# Interface mutations in a nanobody against a DUF5655 domain-containing protein

The surface covered by the nanobody on its target, a DUF5655 domain-containing protein, consisted of strands and loops with a short stretch of helix, and presented both aromatic side chains and lysines. All structures described here, and all gains, losses and neutral results, were estimated by computation rather than measured.

Target sequence: MNPSTHEEYFASASPEARPLLQAIQKKVEELLPNASRCISYKMPAFKQEQVFFYFAAFKKHIGVYPPVTNDAALIKELAPYRGEKGNLSFPFGEPLPIELIGRVALALARQYTSK

Starting nanobody sequence: QVQLVESGGGLVQAGGSLRLSCAASGSSLIIYEAGWYRQAPGKQRELVAAITINGRANYADSVKGRFTISRGNAKNTVYLQMNSLSVEDTAVYYCAASFIDLESEQPDPITPIYWGQGTQVTVSS

Modelled complex:
């Protein structure tokens, strides 16, 4: 079954992942109240004119997509979480840097809002 | 065992249109980035169009305004709408994609690029 809402996706997530997904959703909505929830490519995401922020649960981490490319200082700060292609990984065994993730969402909203 | 299967190629007269499709197998894989490449006889393979997970597209200069890349809601399908075709568009067209593997335990769950077998597009004058 493919989830059609964030709530359906979260309900199917592991007990480790579910509270982290919920925290990310809450933070993004606090910072970007005009963004809409959606499911895109089987992942929870946020959309304005287009989808700009994806977050998903894997076995041992939360993944965040697509890469930030428009804020060099933020990219440097993201280094501990940033893979070779610029996507982000937040392991379950470490504190979730929710304020940093909020700034990622803001940066991605700017990156994918033009036009 | 990911397989990319192109379809929609064939023979078309100049000025005509074709729609190529690329379908990926694998229920745990989501197309992350995908592109269409083409190779004419005696030429190097060249990028035609690419699309990212967020739907942003890039095009080769030679096809801008005539070709449109898109992703289907089925998430493992990519399309190339080709309009105003000319003889210079004759080539084998290849789909290429990388995927997010939802079952990966790796911090970077992105797969290497997989390639399809190609579909022939022939434009006659």
């Amino acid at each position: 079954m493919n989830p059609s809402t964030h709530e359906e996706y979260f309900a199917s997530a592991s007990p480790e992942a579910r509270p982290l997904l919920q925290a990310i959703q809450k933070k993004v909505e606090e910072l970007l109240p005009n963004a809409s929830r959606c499911i895109s490519y089987k992942m929870p995401a946020f959309k304005q004119e287009q989808v700009f922020f994806y977050f998903a649960a894997f076995k041992k981490h939360i993944g965040v997509y697509p890469p930030v490319t428009n804020d060099a200082a933020l990219i440097k700060e993201l280094a501990p979480y940033r893979g070779e292609k610029g996507n982000l990984s937040f392991p379950f065994g470490e504190p979730l840097p929710i304020e940093l993730i909020g700034r990622v969402a803001l940066a991605l909203a700017r990156q994918y809002t033009s036009k | 065992q990911v397989q990319l299967v192109e379809s929609g190629g064939g023979l078309v007269q100049a000025g005509g249109s074709l729609r190529l499709s690329c379908a990926a197998s694998g229920s745990s894989l989501i197309i992350y980035e995908a592109g269409w490449y083409r190779q004419a006889p005696g030429k190097q393979r060249e990028l035609v169009a690419a699309i990212t997970i967020n739907g942003r597209a890039n095009y080769a200069d030679s096809v801008k305004g005539r070709f449109t890349i898109s992703r289907g809601n089925a998430k493992n399908t990519v399309y190339l709408q080709m309009n105003s075709l000319s003889v210079e568009d004759t080539a084998v067209y290849y789909c290429a994609a990388s995927f997010i593997d939802l079952e990966s335990e790796q911090p970077d769950p992105i797969t290497p690029i997989y390639w399809g077998q190609g579909t022939q597009v022939t434009v006659s004058s």

Residues were numbered sequentially along each chain, without an antibody numbering scheme. Each variant was made from the best design up to that point, called the template, and compared with it. Mutations always refer to the nanobody, whose three binding loops are CDR1, CDR2 and CDR3.

## Polar contacts with the target's lysines

The CDR3 mutations E105D and Q106S together left predicted binding about the same. E105 had rested against target K59 and formed salt bridges with both K59 and K60, whereas the shorter aspartate kept only the bridge to K59. Residue 106 merely grazed target H61 in either form. The starting design remained the template.

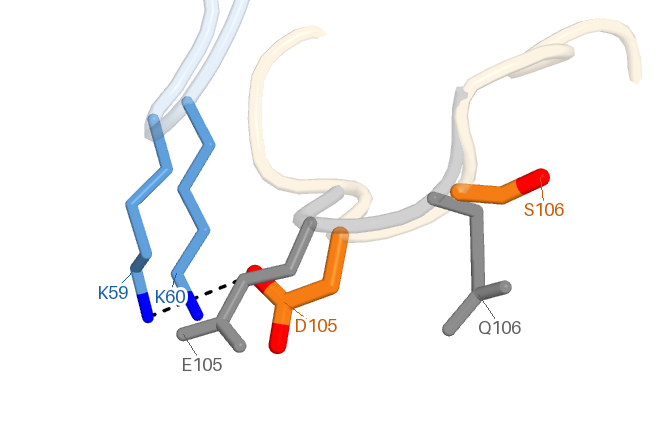
E105D and Q106S are shown with old side chains in gray, new ones in orange, and target K59 and K60 in blue. The close-ups each come from a single predicted structure, whose polar contacts are dashed; the text follows the consensus of the predictions, so the two can differ.

S27D, in CDR1, was predicted to bind better and became the template. Serine and aspartate made the same backbone hydrogen bond to target K42, so no new contact explained the gain. A negative charge near that lysine may have added electrostatic attraction.

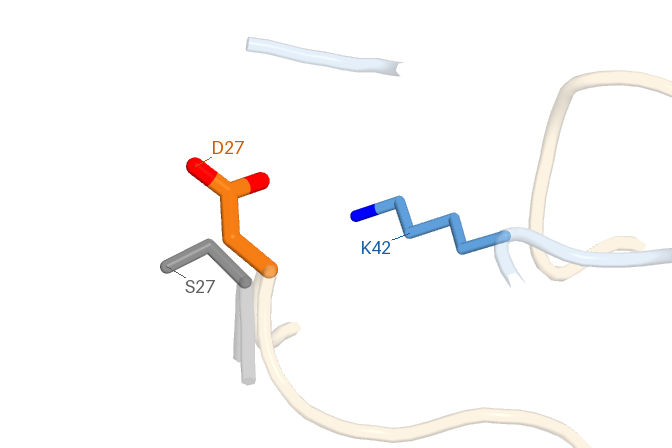
S27D is shown beside target K42.

## The aromatic patch and its margins

With I53W in CDR2, predicted binding was far weaker. Isoleucine had packed against target Y54 and made a backbone hydrogen bond to it. The tryptophan variant could not be placed reliably on the target, possibly because the indole ring was too large for this site.

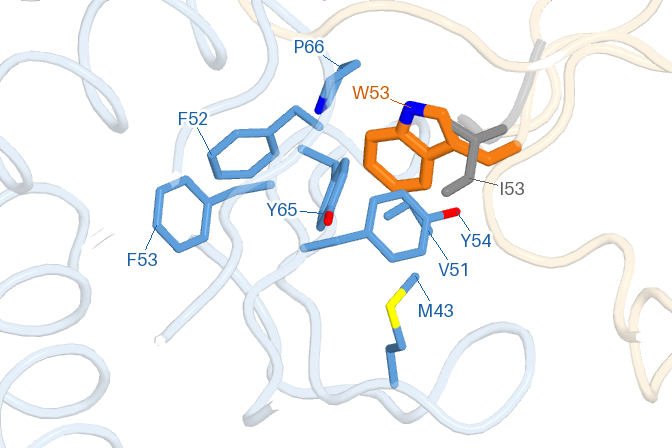
I53W is overlaid on the template's pose, among target residues including M43, Y54, Y65 and P66.

The CDR3 mutation I100F was computed to be unfavorable. Isoleucine had touched target M43, F58 and Y65; phenylalanine kept M43 and Y65 but exchanged F58 for Y41. Nanobody Y32 also lost its packing against target N87. The ring may have shifted the fit, at a cost that new backbone hydrogen bonds from nanobody I53 and T111 did not repay.

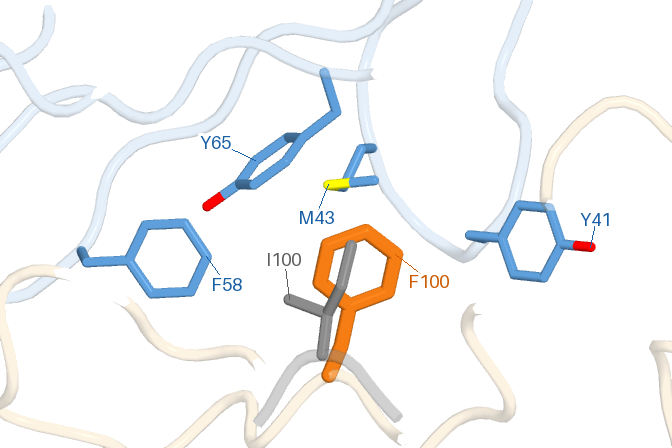
I100F is shown with target Y41, M43, F58 and Y65.

A variant combining D27S and I30V in CDR1 came out behind in the prediction. Residue 27 kept its backbone hydrogen bond to target K42, while the smaller valine retained target Y41 but no longer reached M43. Undoing the favorable S27D probably contributed, leaving the valine's share uncertain.

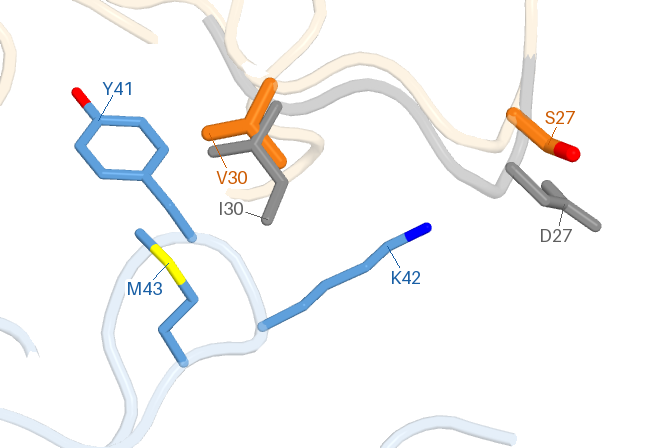
D27S and I30V appear with target Y41, K42 and M43.

E105D alone had essentially no effect on predicted binding. The aspartate still lay against target K59 but lost the salt bridge, which suggested that this ion pair contributed little, as is common for charges exposed to water. Glutamate was retained.

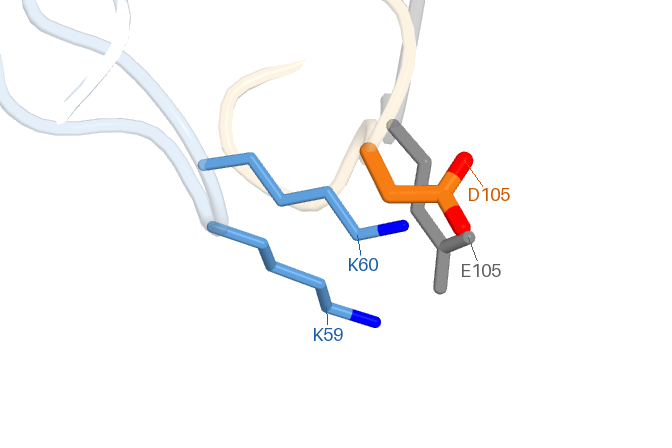
E105D is shown near target K59 and K60.

Together, S104Y and P109M in CDR3 were computed to be strongly unfavorable. S104 had only brushed target F58 and K59, whereas P109 had packed against F58. The variant had no dependable binding pose. Added bulk or the loss of proline's backbone constraint could have disturbed the loop.

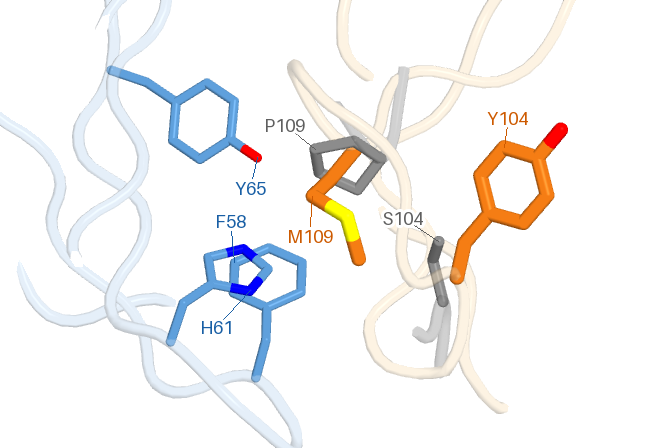
S104Y and P109M appear with target F58, H61 and Y65.

The I53V variant was predicted to bind worse. Valine preserved both the packing and the backbone hydrogen bond with target Y54, and even added contact with P66. The contacts therefore did not explain the loss, although a side chain one carbon smaller may have filled the site less well.

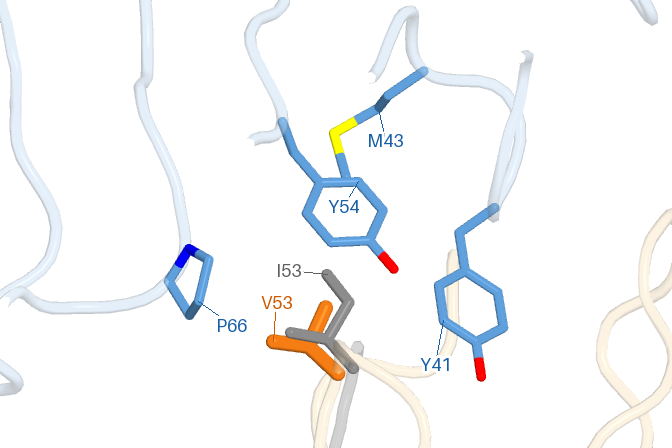
I53V is shown with target Y41, M43, Y54 and P66.

Pairing I30R in CDR1 with L102H in CDR3 made predicted binding much weaker. Residue 30 gave up its packing against target Y41 and M43 and instead laid a positive charge against target K42. Leucine 102 had rested on target F58, but histidine only skimmed Y9, A57 and F58. Charge repulsion and lost hydrophobic contact were both plausible causes, despite a new backbone hydrogen bond from nanobody T52 to target Y41.

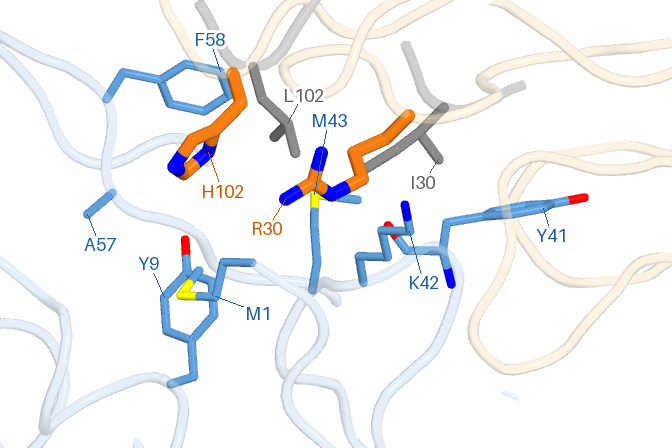
I30R and L102H appear with target residues including Y41, K42, M43 and F58.

I53L with Q106S came out ahead in the prediction, and both were carried forward. Leucine kept the interactions with target Y54 and extended to M43 and Y65. Nanobody N54 also gained contact with target Y54, while E105 lost its salt bridge to target K59. Residue 106 stayed marginal to target H61, so a better fit of the differently branched leucine was the likelier cause, though it was not tested alone.

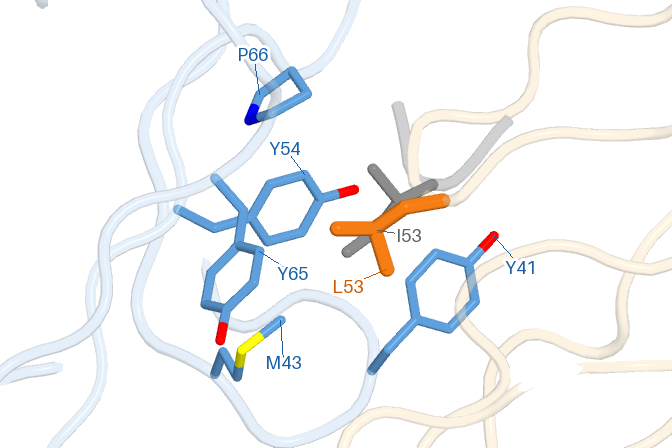
I53L is shown with target Y41, M43, Y54, Y65 and P66.

## The helical edge and the CDR3 periphery

R56I, in CDR2, was computed to be neutral and was not kept. Isoleucine maintained the packing against target Y112 but lost arginine's hydrogen bond to target Q50, implying that this bond added little.

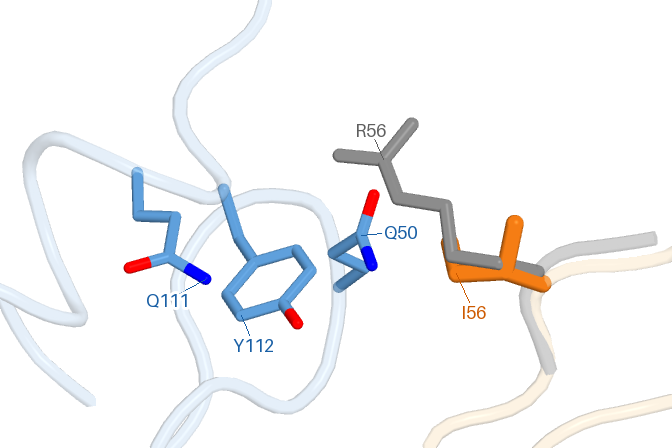
R56I appears with target Q50, Q111 and Y112.

On its own, S104Y weakened predicted binding. Serine had been in glancing contact with target F58 and K59, and tyrosine only brushed F58, so the contacts offered little explanation. A small residue may have better suited the loop's conformation. The loss was milder than when P109M had accompanied it on an earlier template.

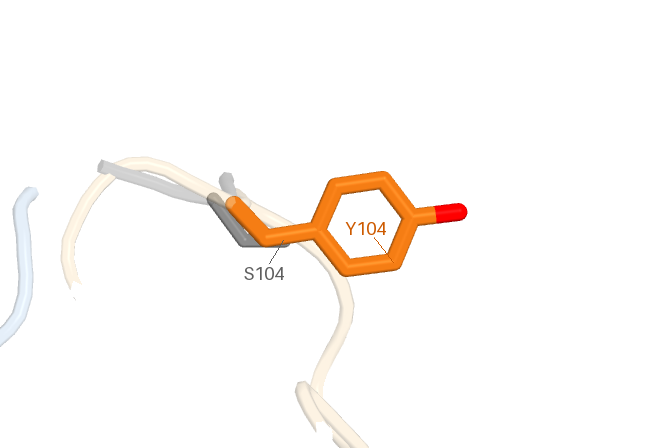
S104Y is shown with no target residue close enough to be drawn.

## Packing across the strands and neighboring loops

The variant carrying Y32W in CDR1 and P107L in CDR3 was predicted to bind better and became the template. Tyrosine had touched and hydrogen-bonded to target N87; tryptophan gave up the bond but spread over Y65, P67, K85 and N87. Proline 107 had scarcely reached target H61 and S89, whereas leucine packed against K60, H61 and P91 and made a backbone hydrogen bond to S89. Contacts in CDR2 also rearranged, and nanobody E105 regained its bridge to target K59. Broader packing at either mutated site could have produced the gain.

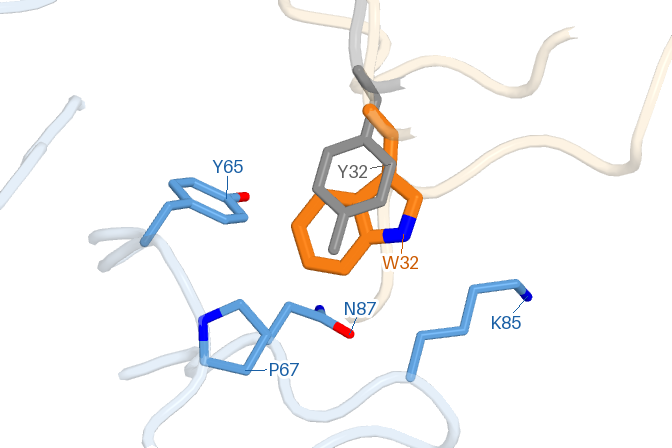
Y32W is shown with target Y65, P67, K85 and N87.

W32Y combined with R56Y fell behind in the prediction. Residue 32 returned to contacting only target N87, and tyrosine 56 made no lasting contact, forfeiting arginine's packing against target Y112 and its hydrogen bond to the Q111 backbone. Nanobody D108 also traded its bond to target N87 for one to the backbone of the like-charged E84. Either mutation could have been responsible.

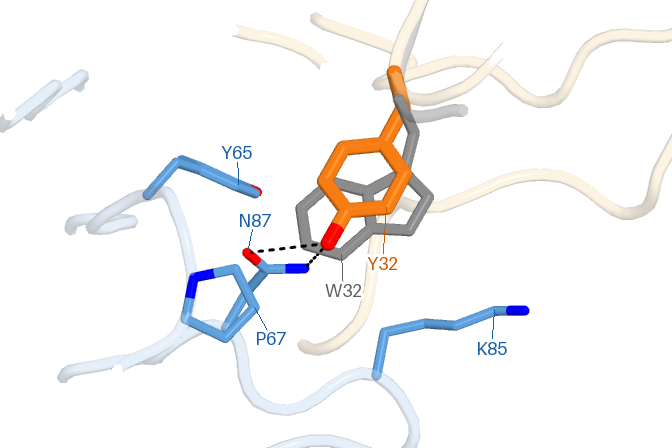
W32Y appears with target Y65, P67, K85 and N87.

Predicted binding was weaker with I30L and R56F. Leucine kept target Y41 and added M43, while phenylalanine stayed against target Y112 but could not bond to the Q111 backbone. Because R56I had shed a hydrogen bond without penalty, side-chain shape at one of the two positions seemed a likelier cause than the missing bond.

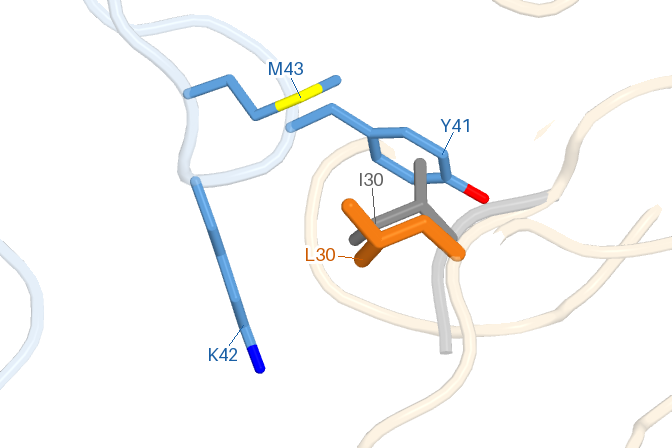
I30L is shown with target Y41, K42 and M43.

L102Y, in CDR3, was computed to be unfavorable. Leucine had packed against target M43 and F58. Tyrosine lay against target A56 and F58 and hydrogen-bonded to Y9 and the K42 backbone, but nanobody I30 and L53 both lost contact with target Y41. Accommodating the longer side chain may have displaced the other loops, outweighing the new bonds.

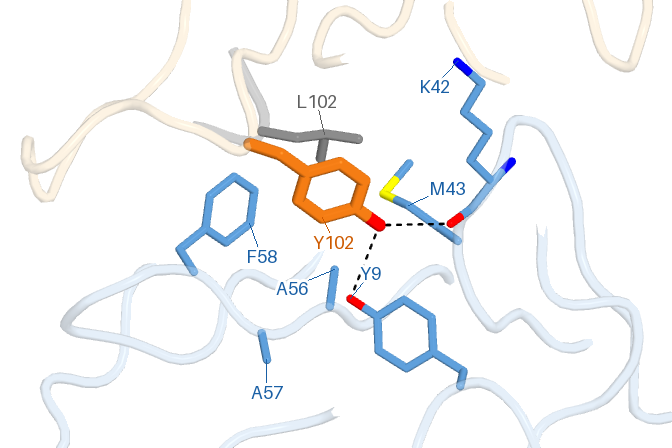
L102Y appears with target residues including Y9, K42, M43, A56 and F58.

The CDR3 pair I100T and L107W was predicted to bind far worse. I100 had contacted target F58 and Y65, and L107 had occupied the site formed by target K60, H61, S89 and P91. No reliable pose emerged for the variant. A small polar residue against aromatic rings, an oversized one at 107, or both could have undermined the fit.

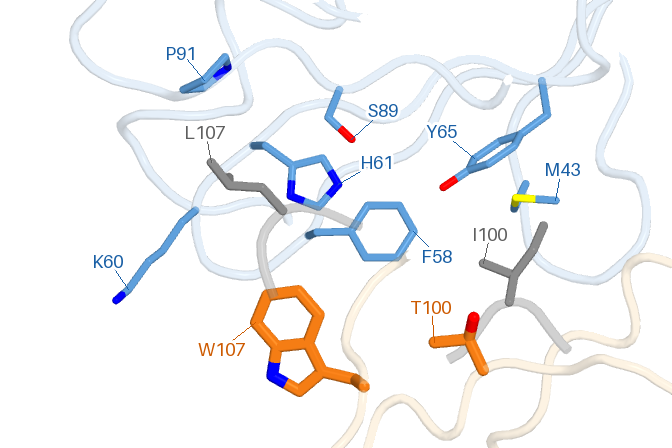
I100T and L107W are overlaid on the template's pose, with target residues including F58, H61, Y65 and P91.

N54M in CDR2 with P109S in CDR3 came out about level in the prediction, and the template was unchanged. Methionine lost asparagine's hydrogen bond to the target V51 backbone but added Y54 to the existing contacts with P66 and Y112. Serine kept target F58, lost H61 and hydrogen-bonded to Y65. These exchanges, along with shifts at nanobody L53, R56 and L102, may have roughly canceled.

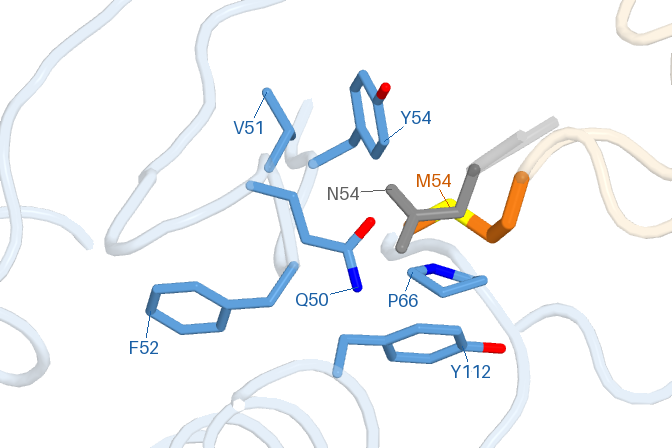
N54M is shown with target residues including V51, Y54, P66 and Y112.

## The interface as a whole

The best design carried S27D, Y32W, I53L, Q106S and P107L. It was predicted to bind far better than the starting nanobody, and its interface was modelled with confidence.

Final nanobody sequence: QVQLVESGGGLVQAGGSLRLSCAASGDSLIIWEAGWYRQAPGKQRELVAAITLNGRANYADSVKGRFTISRGNAKNTVYLQMNSLSVEDTAVYYCAASFIDLESESLDPITPIYWGQGTQVTVSS

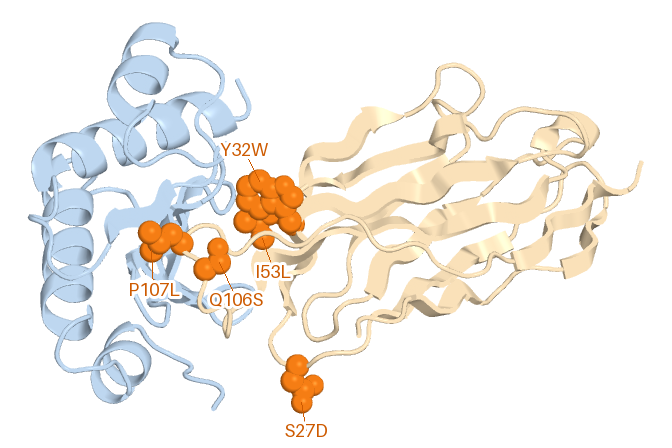
The final complex is shown with the target in pale blue, the nanobody in pale orange, and side chains that differ from the start as orange spheres.

The predictions favored medium-sized aliphatic side chains at nanobody I30, L53, I100 and L102, covering target Y41, M43, Y54, F58 and Y65. They also favored, as a pair, the broad ring of W32 against target P67, K85 and N87 and the leucine at 107 beside target H61 and P91. Aspartate was preferred to serine at 27, near target K42. Position 105 accepted either acid, and position 56 accepted arginine or isoleucine against target Y112.

The predictions argued against tryptophan or valine at 53, phenylalanine at 100, and tyrosine at 102 or 104. Replacements of I30, aromatics at 56, threonine at 100, histidine at 102, tryptophan at 107 and methionine at 109 also fared poorly, although only paired mutations tested them. Overall, the computed preference was for well-fitted nonpolar packing, with individual hydrogen bonds and salt bridges appearing to count for less.